# A minibinder and its site on a Jeotgalicoccus protein

The target is the dephospho-CoA kinase/protein folding accessory domain-containing protein of Jeotgalicoccus, possibly represented here by a single domain. The binder is a helical minibinder of 79 residues.

Target sequence: MSINQFNINIKDKYIAQAFEILNFFKSIIIEVHHIGSSKLAKIPYSCDMDILFIVKSYDDVRNLADILIAEGYVQINHFTDYFRDDMVMRKVVDGQVINMIFMSSASYKKEDILACTEHLVENEEYFRDFKNLKRSFLKDEVTEAEYDERKYQLFQMMKGEGDHSTSV

Starting binder sequence: MLSESERRSERQRAESYYRLMKMFIRFFESALAGVDDDAQSEFVDELDDIDFDPDMDEDEIFDILKEAFRRYLSERNRR

The predicted pose of the binder on its target:
Amino acid sequence: MSINQFNINIKDKYIAQAFEILNFFKSIIIEVHHIGSSKLAKIPYSCDMDILFIVKSYDDVRNLADILIAEGYVQINHFTDYFRDDMVMRKVVDGQVINMIFMSSASYKKEDILACTEHLVENEEYFRDFKNLKRSFLKDEVTEAEYDERKYQLFQMMKGEGDHSTSV
Amino acid sequence: MLSESERRSERQRAESYYRLMKMFIRFFESALAGVDDDAQSEFVDELDDIDFDPDMDEDEIFDILKEAFRRYLSERNRR
């Protein structure tokens, strides 16, 4: 499978999984984003697919949880510290782990996580750091939980770099 | 002349239309492997050209936007 065909398949999976949610919850979903390592076209590793849904309110997030659990999704109570105030739902489709993160539009984190994804794509040092983390995970040098936690810690560091243009 | 109920319903449909349009434009951008300003502009133009029946509800608007979205992504992927 070529790198271009692999990237097309990842995008097709993202779109299909996003529509699983949008088909039922279009009235309360404001934005949908492909985030995390599976967004990156130049990383041919098998990894979780992280999808961010921005919803109208925290009350809407709570309503989604009950419905999704009834549909067979698994709620993840302690995904990472970065998403501790957000709802995370997980399912597995054809061996692909999908993490669906539901965040209120009132959350201050939306712009930060999107900017961090952009930095990872454009910054060779951050990309190298992420590759090294992924390599450690594949060698069983870190657990899956440590990998997920450190992945979004790296995103938080990249947020700090985005603000350094006006250092005081 | 529209009643208060009809005016409220019309306002709700206009709000749903603009919100769903914005969501699909952002979703299309997120689905691309990198920014392609021409493809984004063409998608926006396609959405602007859709002739929505003023009596359509949110589900009907969503289905039309979904089909346009799928068509444009399918054509981009075949390149």

The site centres on a helical stretch of the target bearing Tyr14, Ile15, Ala18, Phe19, Leu22 and Asn23. Beside this mostly nonpolar surface lie a loop carrying Lys26, Ser27 and Ile29, and a strand running from Ile30 to His34. The binder meets the site with helices 1 and 3.

All structures and effects on binding described here come from computational prediction, not from experiment. Each mutant is made from, and compared with, the best design so far, called the working design.

## 1. R26I

Arg26, in binder helix 1, lies against target Glu31 and forms a salt bridge with it. The R26I form of the binder is predicted to grip the target more tightly. Isoleucine gives up the salt bridge but keeps the contact, and binder Met23 now reaches target Ile29. An exposed ion pair is often worth little in water, so a compact nonpolar side chain may serve better against this strand. R26I enters the working design.

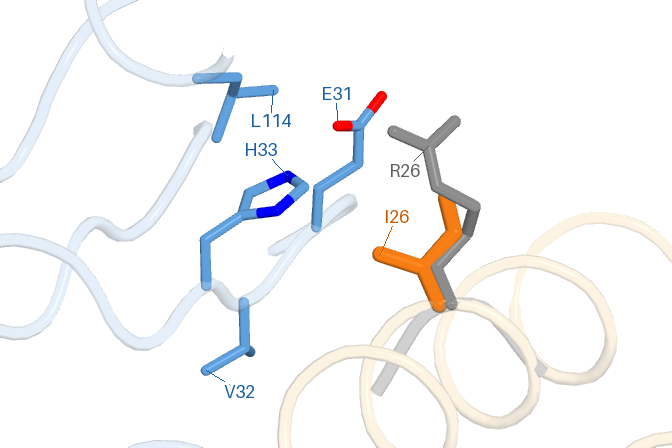
R26I beside target Glu31, Val32, His33 and Leu114, with the old side chain gray, the new one orange and target residues blue. In every panel, a dashed line is a polar contact in that particular model; only those that persist from model to model count as bonds in the text.

## 2. S30D

Ser30, in binder helix 1, rests against target Tyr14 and hydrogen-bonds to it and to the backbone of His34. Should the binder carry S30D, its predicted affinity falls sharply. Aspartate keeps both hydrogen bonds, while adding a backbone hydrogen bond to target Lys11 and a salt bridge with Lys39, so the contacts alone do not explain the loss. Stripping water from a larger, charged group in a confined space may cost more than these bonds repay. Ser30 stays.

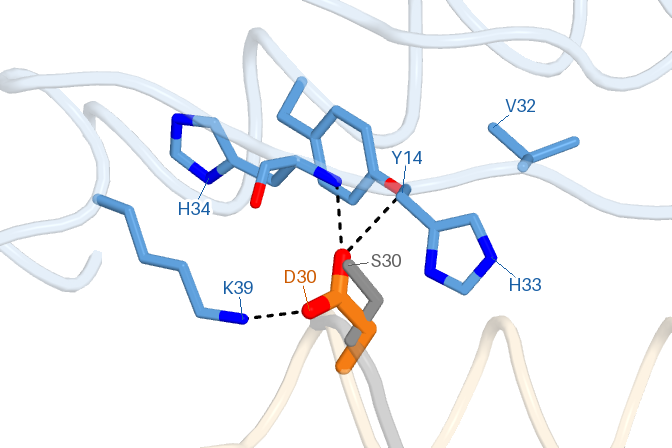
S30D with target Tyr14, Val32, His33, His34 and Lys39.

## 3. F69W

Phe69, in binder helix 3, covers target Ile15 and Phe19. Introducing F69W greatly decreases the computed affinity. The mutant cannot be placed reliably on the target, which suggests that the indole is too bulky for a space that suits a phenyl ring. Phe69 is retained.

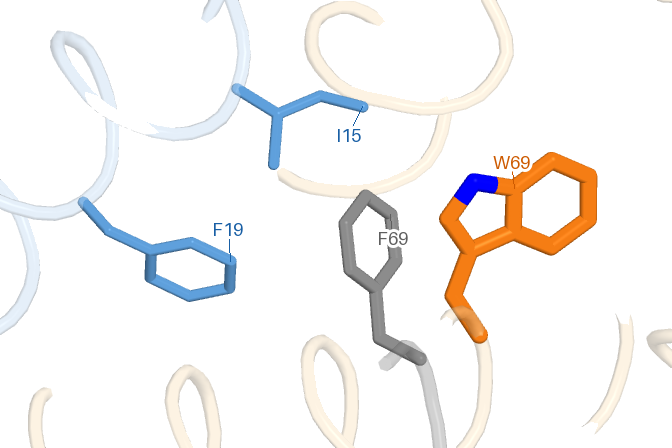
F69W laid onto the earlier design's pose, with target Ile15 and Phe19.

## 4. K66H

Lys66, in binder helix 3, runs along target Phe19 and hydrogen-bonds to Asn23. The K66H form is predicted to hold the target far less tightly. Histidine still touches Phe19, but the hydrogen bond disappears, as does the contact of binder Glu58 with target Ser27. The shorter, stiffer side chain probably cannot serve both of lysine's partners at once, and the substitution is dropped.

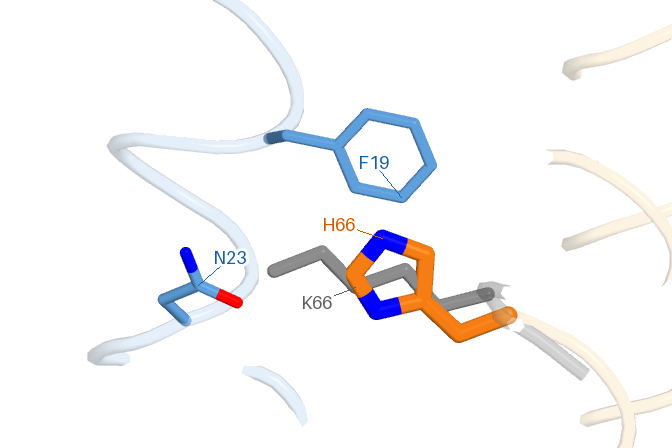
K66H with target Phe19 and Asn23.

## 5. D59E

Asp59, in binder helix 3, sits against target Lys26 in a salt bridge. Should the binder carry D59E, its affinity is expected to hold roughly steady. Glutamate makes the same pairing, although binder Ala31 loses touch with target Tyr14. The flexible lysine can apparently accommodate either length of acid. The working design keeps Asp59.

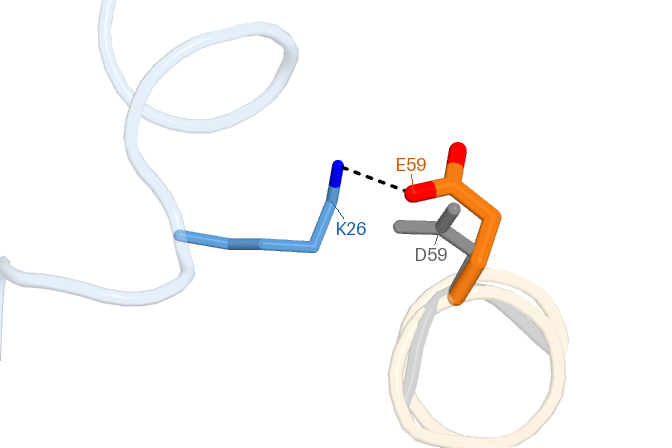
D59E with target Lys26.

## 6. S30M

This substitution replaces the binder serine whose hydrogen bonds link target Tyr14 and the His34 backbone. Introducing S30M lowers the predicted affinity steeply, and no dependable binding geometry emerges. Methionine lacks the hydroxyl and needs much more room. Taken with S30D, the result points to a niche suited to a small, neutral, polar residue. Serine remains in place.

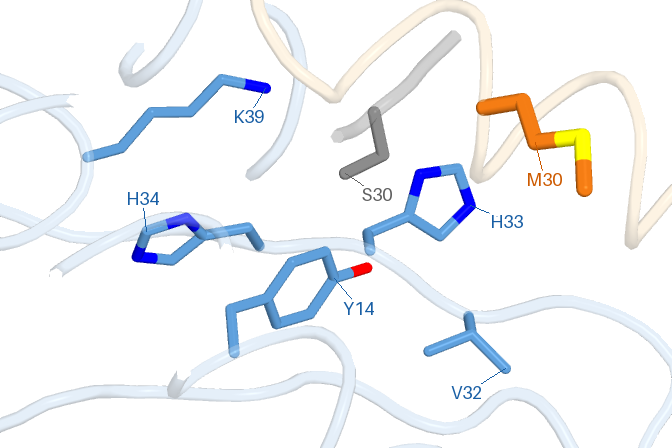
S30M superimposed on the earlier design's pose, with target Tyr14, Val32, His33, His34 and Lys39.

## 7. R19Q

Arg19, in binder helix 1, hydrogen-bonds to the target backbone at Lys26 and Ile29. It also lies against target Ser27 and the like-charged Lys56. In the model, the R19Q form grips the target less tightly. Glutamine only grazes target Ile30, and binder Met23 loses its contact with target Ile29. Arginine's reach to the loop backbone seems to outweigh any repulsion from Lys56, and it is kept.

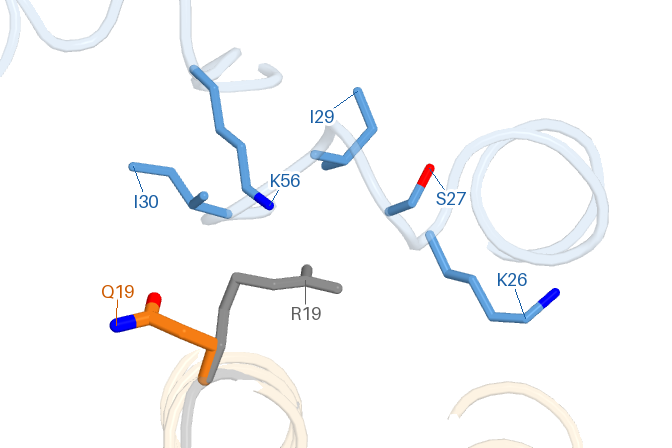
R19Q with target Lys26, Ser27, Ile29, Ile30 and Lys56.

## 8. V35Q

Val35, in the binder loop after helix 1, makes only glancing contact with target Lys11. Should the binder carry V35Q, its computed affinity stays about level. Glutamine finds no lasting partner on the target, and valine probably offered little to lose. The working design is unchanged.

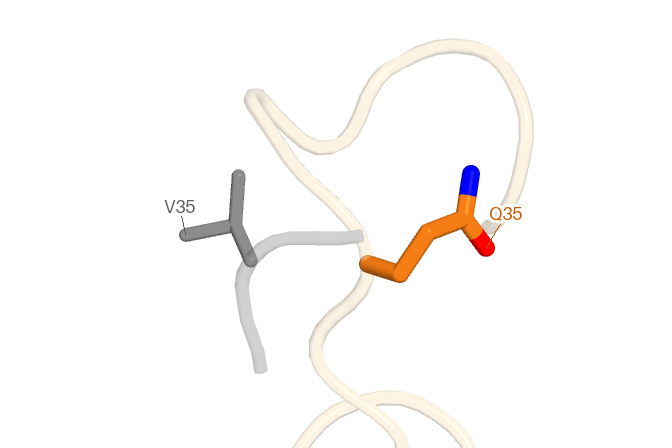
V35Q, with the old binder laid onto the new pose and no target residue near enough to draw.

## 9. V35E

The same binder valine, at the fringe of target Lys11, now becomes an acid. Introducing V35E leaves the predicted affinity essentially unchanged. Glutamate does form a salt bridge with Lys11, but at the rim of the interface, competition from water and the cost of ordering flexible side chains may cancel the benefit. Val35 stays.

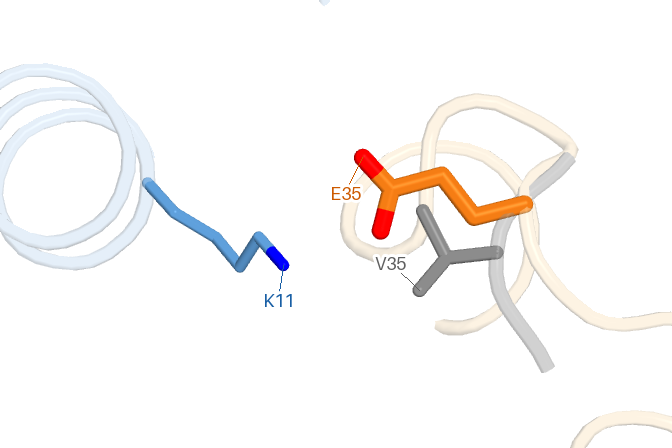
V35E with target Lys11.

## 10. D48N

Asp48, in binder helix 2, has no persistent contact with the target. The D48N form is predicted to bind more tightly. Asparagine makes no persistent contact either, but binder Ser30 now meets target His33, and binder Ala33 meets target Ile8. Removing a charge may subtly alter how the helices settle, although no direct interaction accounts for the gain. D48N joins R26I in the working design.

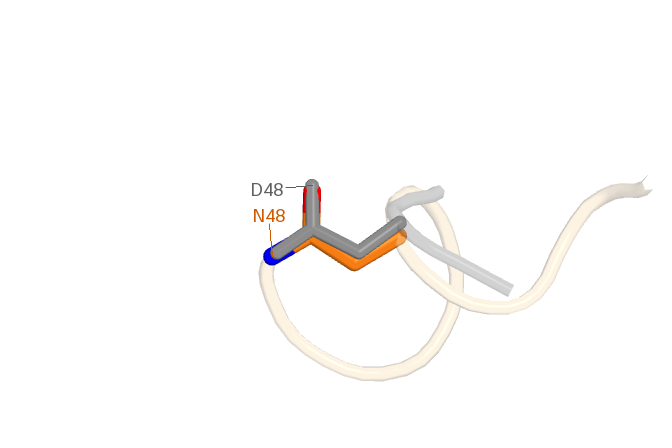
D48N, with no target residue close enough to be drawn.

## 11. M23V

Met23, in binder helix 1, spans Leu22 of the target helix and Ile30 of the target strand. Should the binder carry M23V, its affinity is expected to fall. Valine touches both residues, but the surrounding interface shifts. Binder Ser30 gains a hydrogen bond to the target His34 backbone and loses one to target Lys11, while binder Ala33 and Phe62 part from target Ile8 and Phe19, respectively. A shorter, branched side chain may keep its partners only by disturbing the fit elsewhere. Met23 is retained.

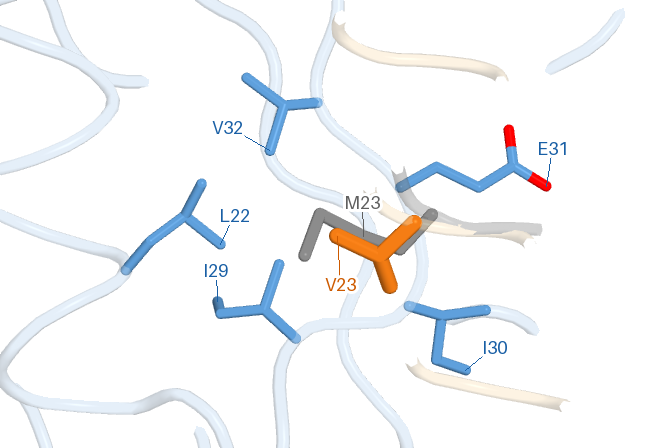
M23V with target Leu22, Ile29, Ile30, Glu31 and Val32.

## 12. F27L

Phe27, in binder helix 1, nestles among target Tyr14, Ile15, Ala18, Phe19, Leu22 and Val32. Introducing F27L severely decreases the modelled affinity. Leucine reaches only Tyr14. Binder Arg19 and Met23 lose contact with target Ser27 and Ile30, respectively, and binder Ser30 loses its hydrogen bond to target Tyr14.

A new contact from binder Ile26 to target His33 and a salt bridge from binder Arg76 to target Asp12 do not compensate. The aromatic ring probably both fills the central pocket and holds its neighbours in register. Phe27 stays.

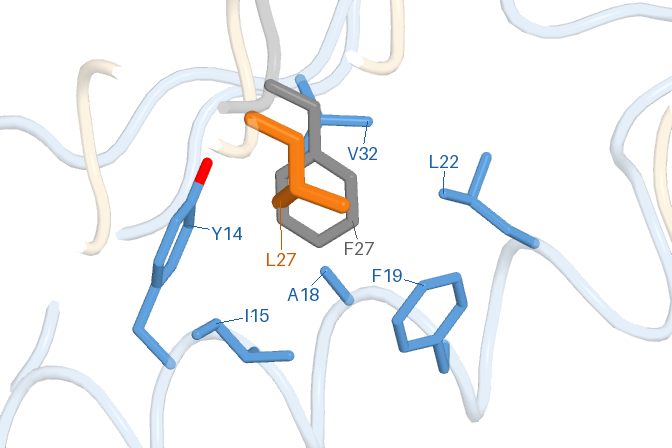
F27L with target Tyr14, Ile15, Ala18, Phe19, Leu22 and Val32.

## 13. R19Q

R19Q is now made in a working design that includes D48N. Here too, binder Arg19 bonds to the backbone of target Lys26 and Ile29 and touches Ser27 and Lys56. This R19Q form is predicted to grip the target far less tightly, and its position on the target becomes uncertain. The result supports a role for arginine as a tether to the loop, though the contacts do not show why the penalty is larger this time. Arg19 is again kept.

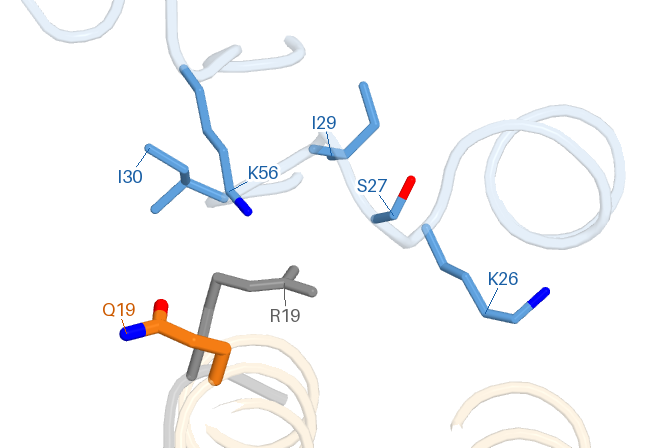
R19Q beside target Lys26, Ser27, Ile29, Ile30 and Lys56.

## 14. N77R

Asn77, near the end of binder helix 3, has no stable partner on the target. Should the binder carry N77R, its predicted affinity scarcely moves. Arginine reaches target Ile8 and forms a salt bridge with Asp12, while binder Ser30 loses contact with target His33. As with V35E, an added peripheral ion pair seems to bring little net benefit. The substitution is not carried forward.

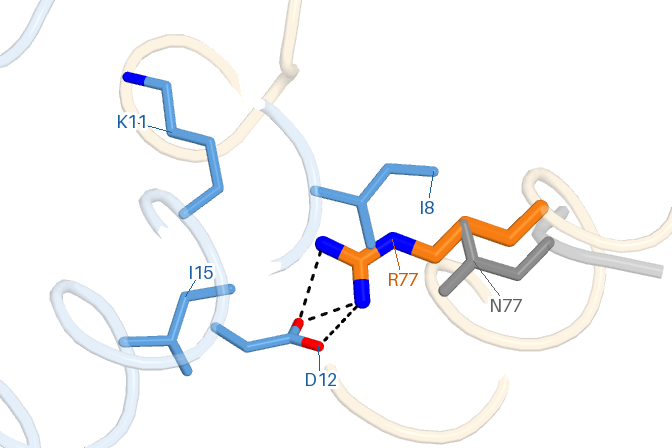
N77R with target Ile8, Lys11, Asp12 and Ile15.

## 15. M23A

Binder Met23, which lies across target Leu22 and Ile30, is replaced by alanine. Introducing M23A greatly reduces the computed affinity, and the model finds no convincing bound arrangement. Together with the milder loss for valine, this suggests that the position needs enough nonpolar length to fill the gap between the target's helix and strand. Methionine remains.

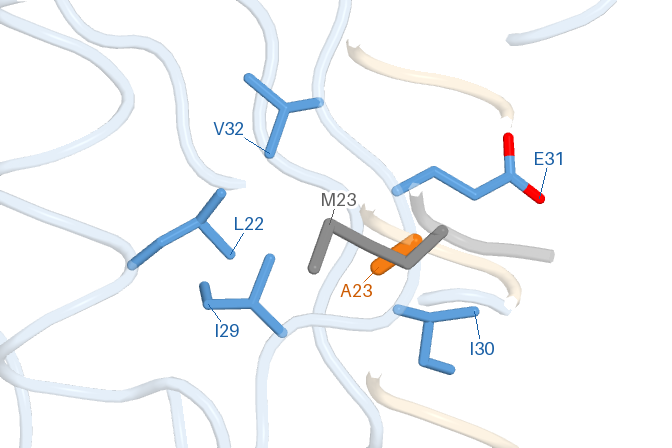
M23A with target Leu22, Ile29, Ile30, Glu31 and Val32.

## 16. F62I

Phe62, in binder helix 3, lies over target Phe19, Leu22, Asn23 and Lys26. The F62I form is predicted to hold the target much more weakly, with no trustworthy placement from which to read new contacts. Isoleucine is also hydrophobic, so what is missed is probably the broad, flat shape of the ring. Phe62 is retained.

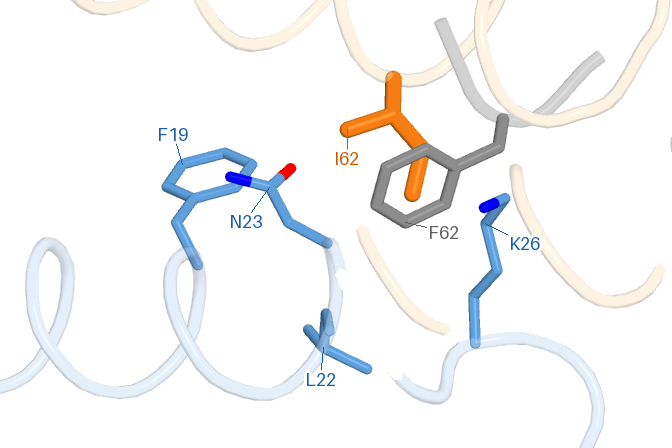
F62I with target Phe19, Leu22, Asn23 and Lys26.

## The resulting design

The best design overall is R26I/D48N. It is predicted to bind far better than the starting binder, and its interface is modelled with confidence.

Final binder sequence: MLSESERRSERQRAESYYRLMKMFIIFFESALAGVDDDAQSEFVDELNDIDFDPDMDEDEIFDILKEAFRRYLSERNRR

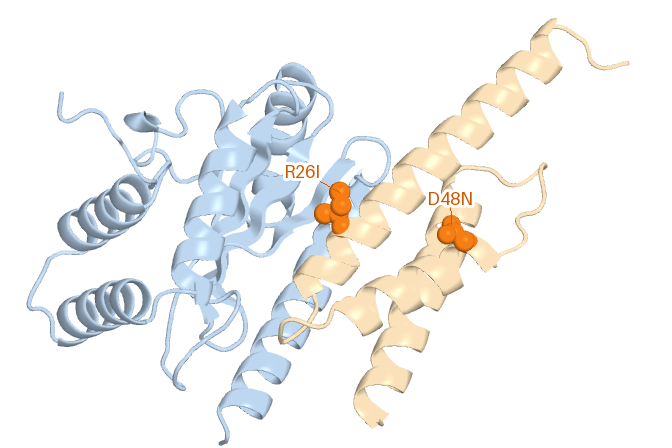
The whole final complex, with the target pale blue, the binder pale orange and the side chains introduced by R26I/D48N as orange spheres.

## What this target wants from a binder

The predictions favor a closely fitted aromatic core against the target helix, with binder Phe27 in the central pocket and Phe62 and Phe69 alongside. Hydrophobicity alone appears insufficient, since leucine at 27, isoleucine at 62 and tryptophan at 69 all fare badly. Binder position 23 is best served by the long nonpolar chain of methionine, with valine worse and alanine much worse.

Around this core, the predictions favor polar side chains of suitable reach. Binder Arg19 engages the backbone of the target loop, binder Lys66 spans target Phe19 and Asn23, and the small binder Ser30 bonds to target Tyr14. Glutamine at 19, histidine at 66, and aspartate or methionine at 30 are to be avoided.

At the margins, the predictions prefer isoleucine to arginine at binder position 26 and, for reasons the contacts leave open, asparagine to aspartate at 48. Either acid serves at 59, and positions 35 and 77 tolerate the substitutions tried. New salt bridges from those rim positions bring no clear predicted gain, so preserving the fit of the core and its flanking hydrogen bonds comes first.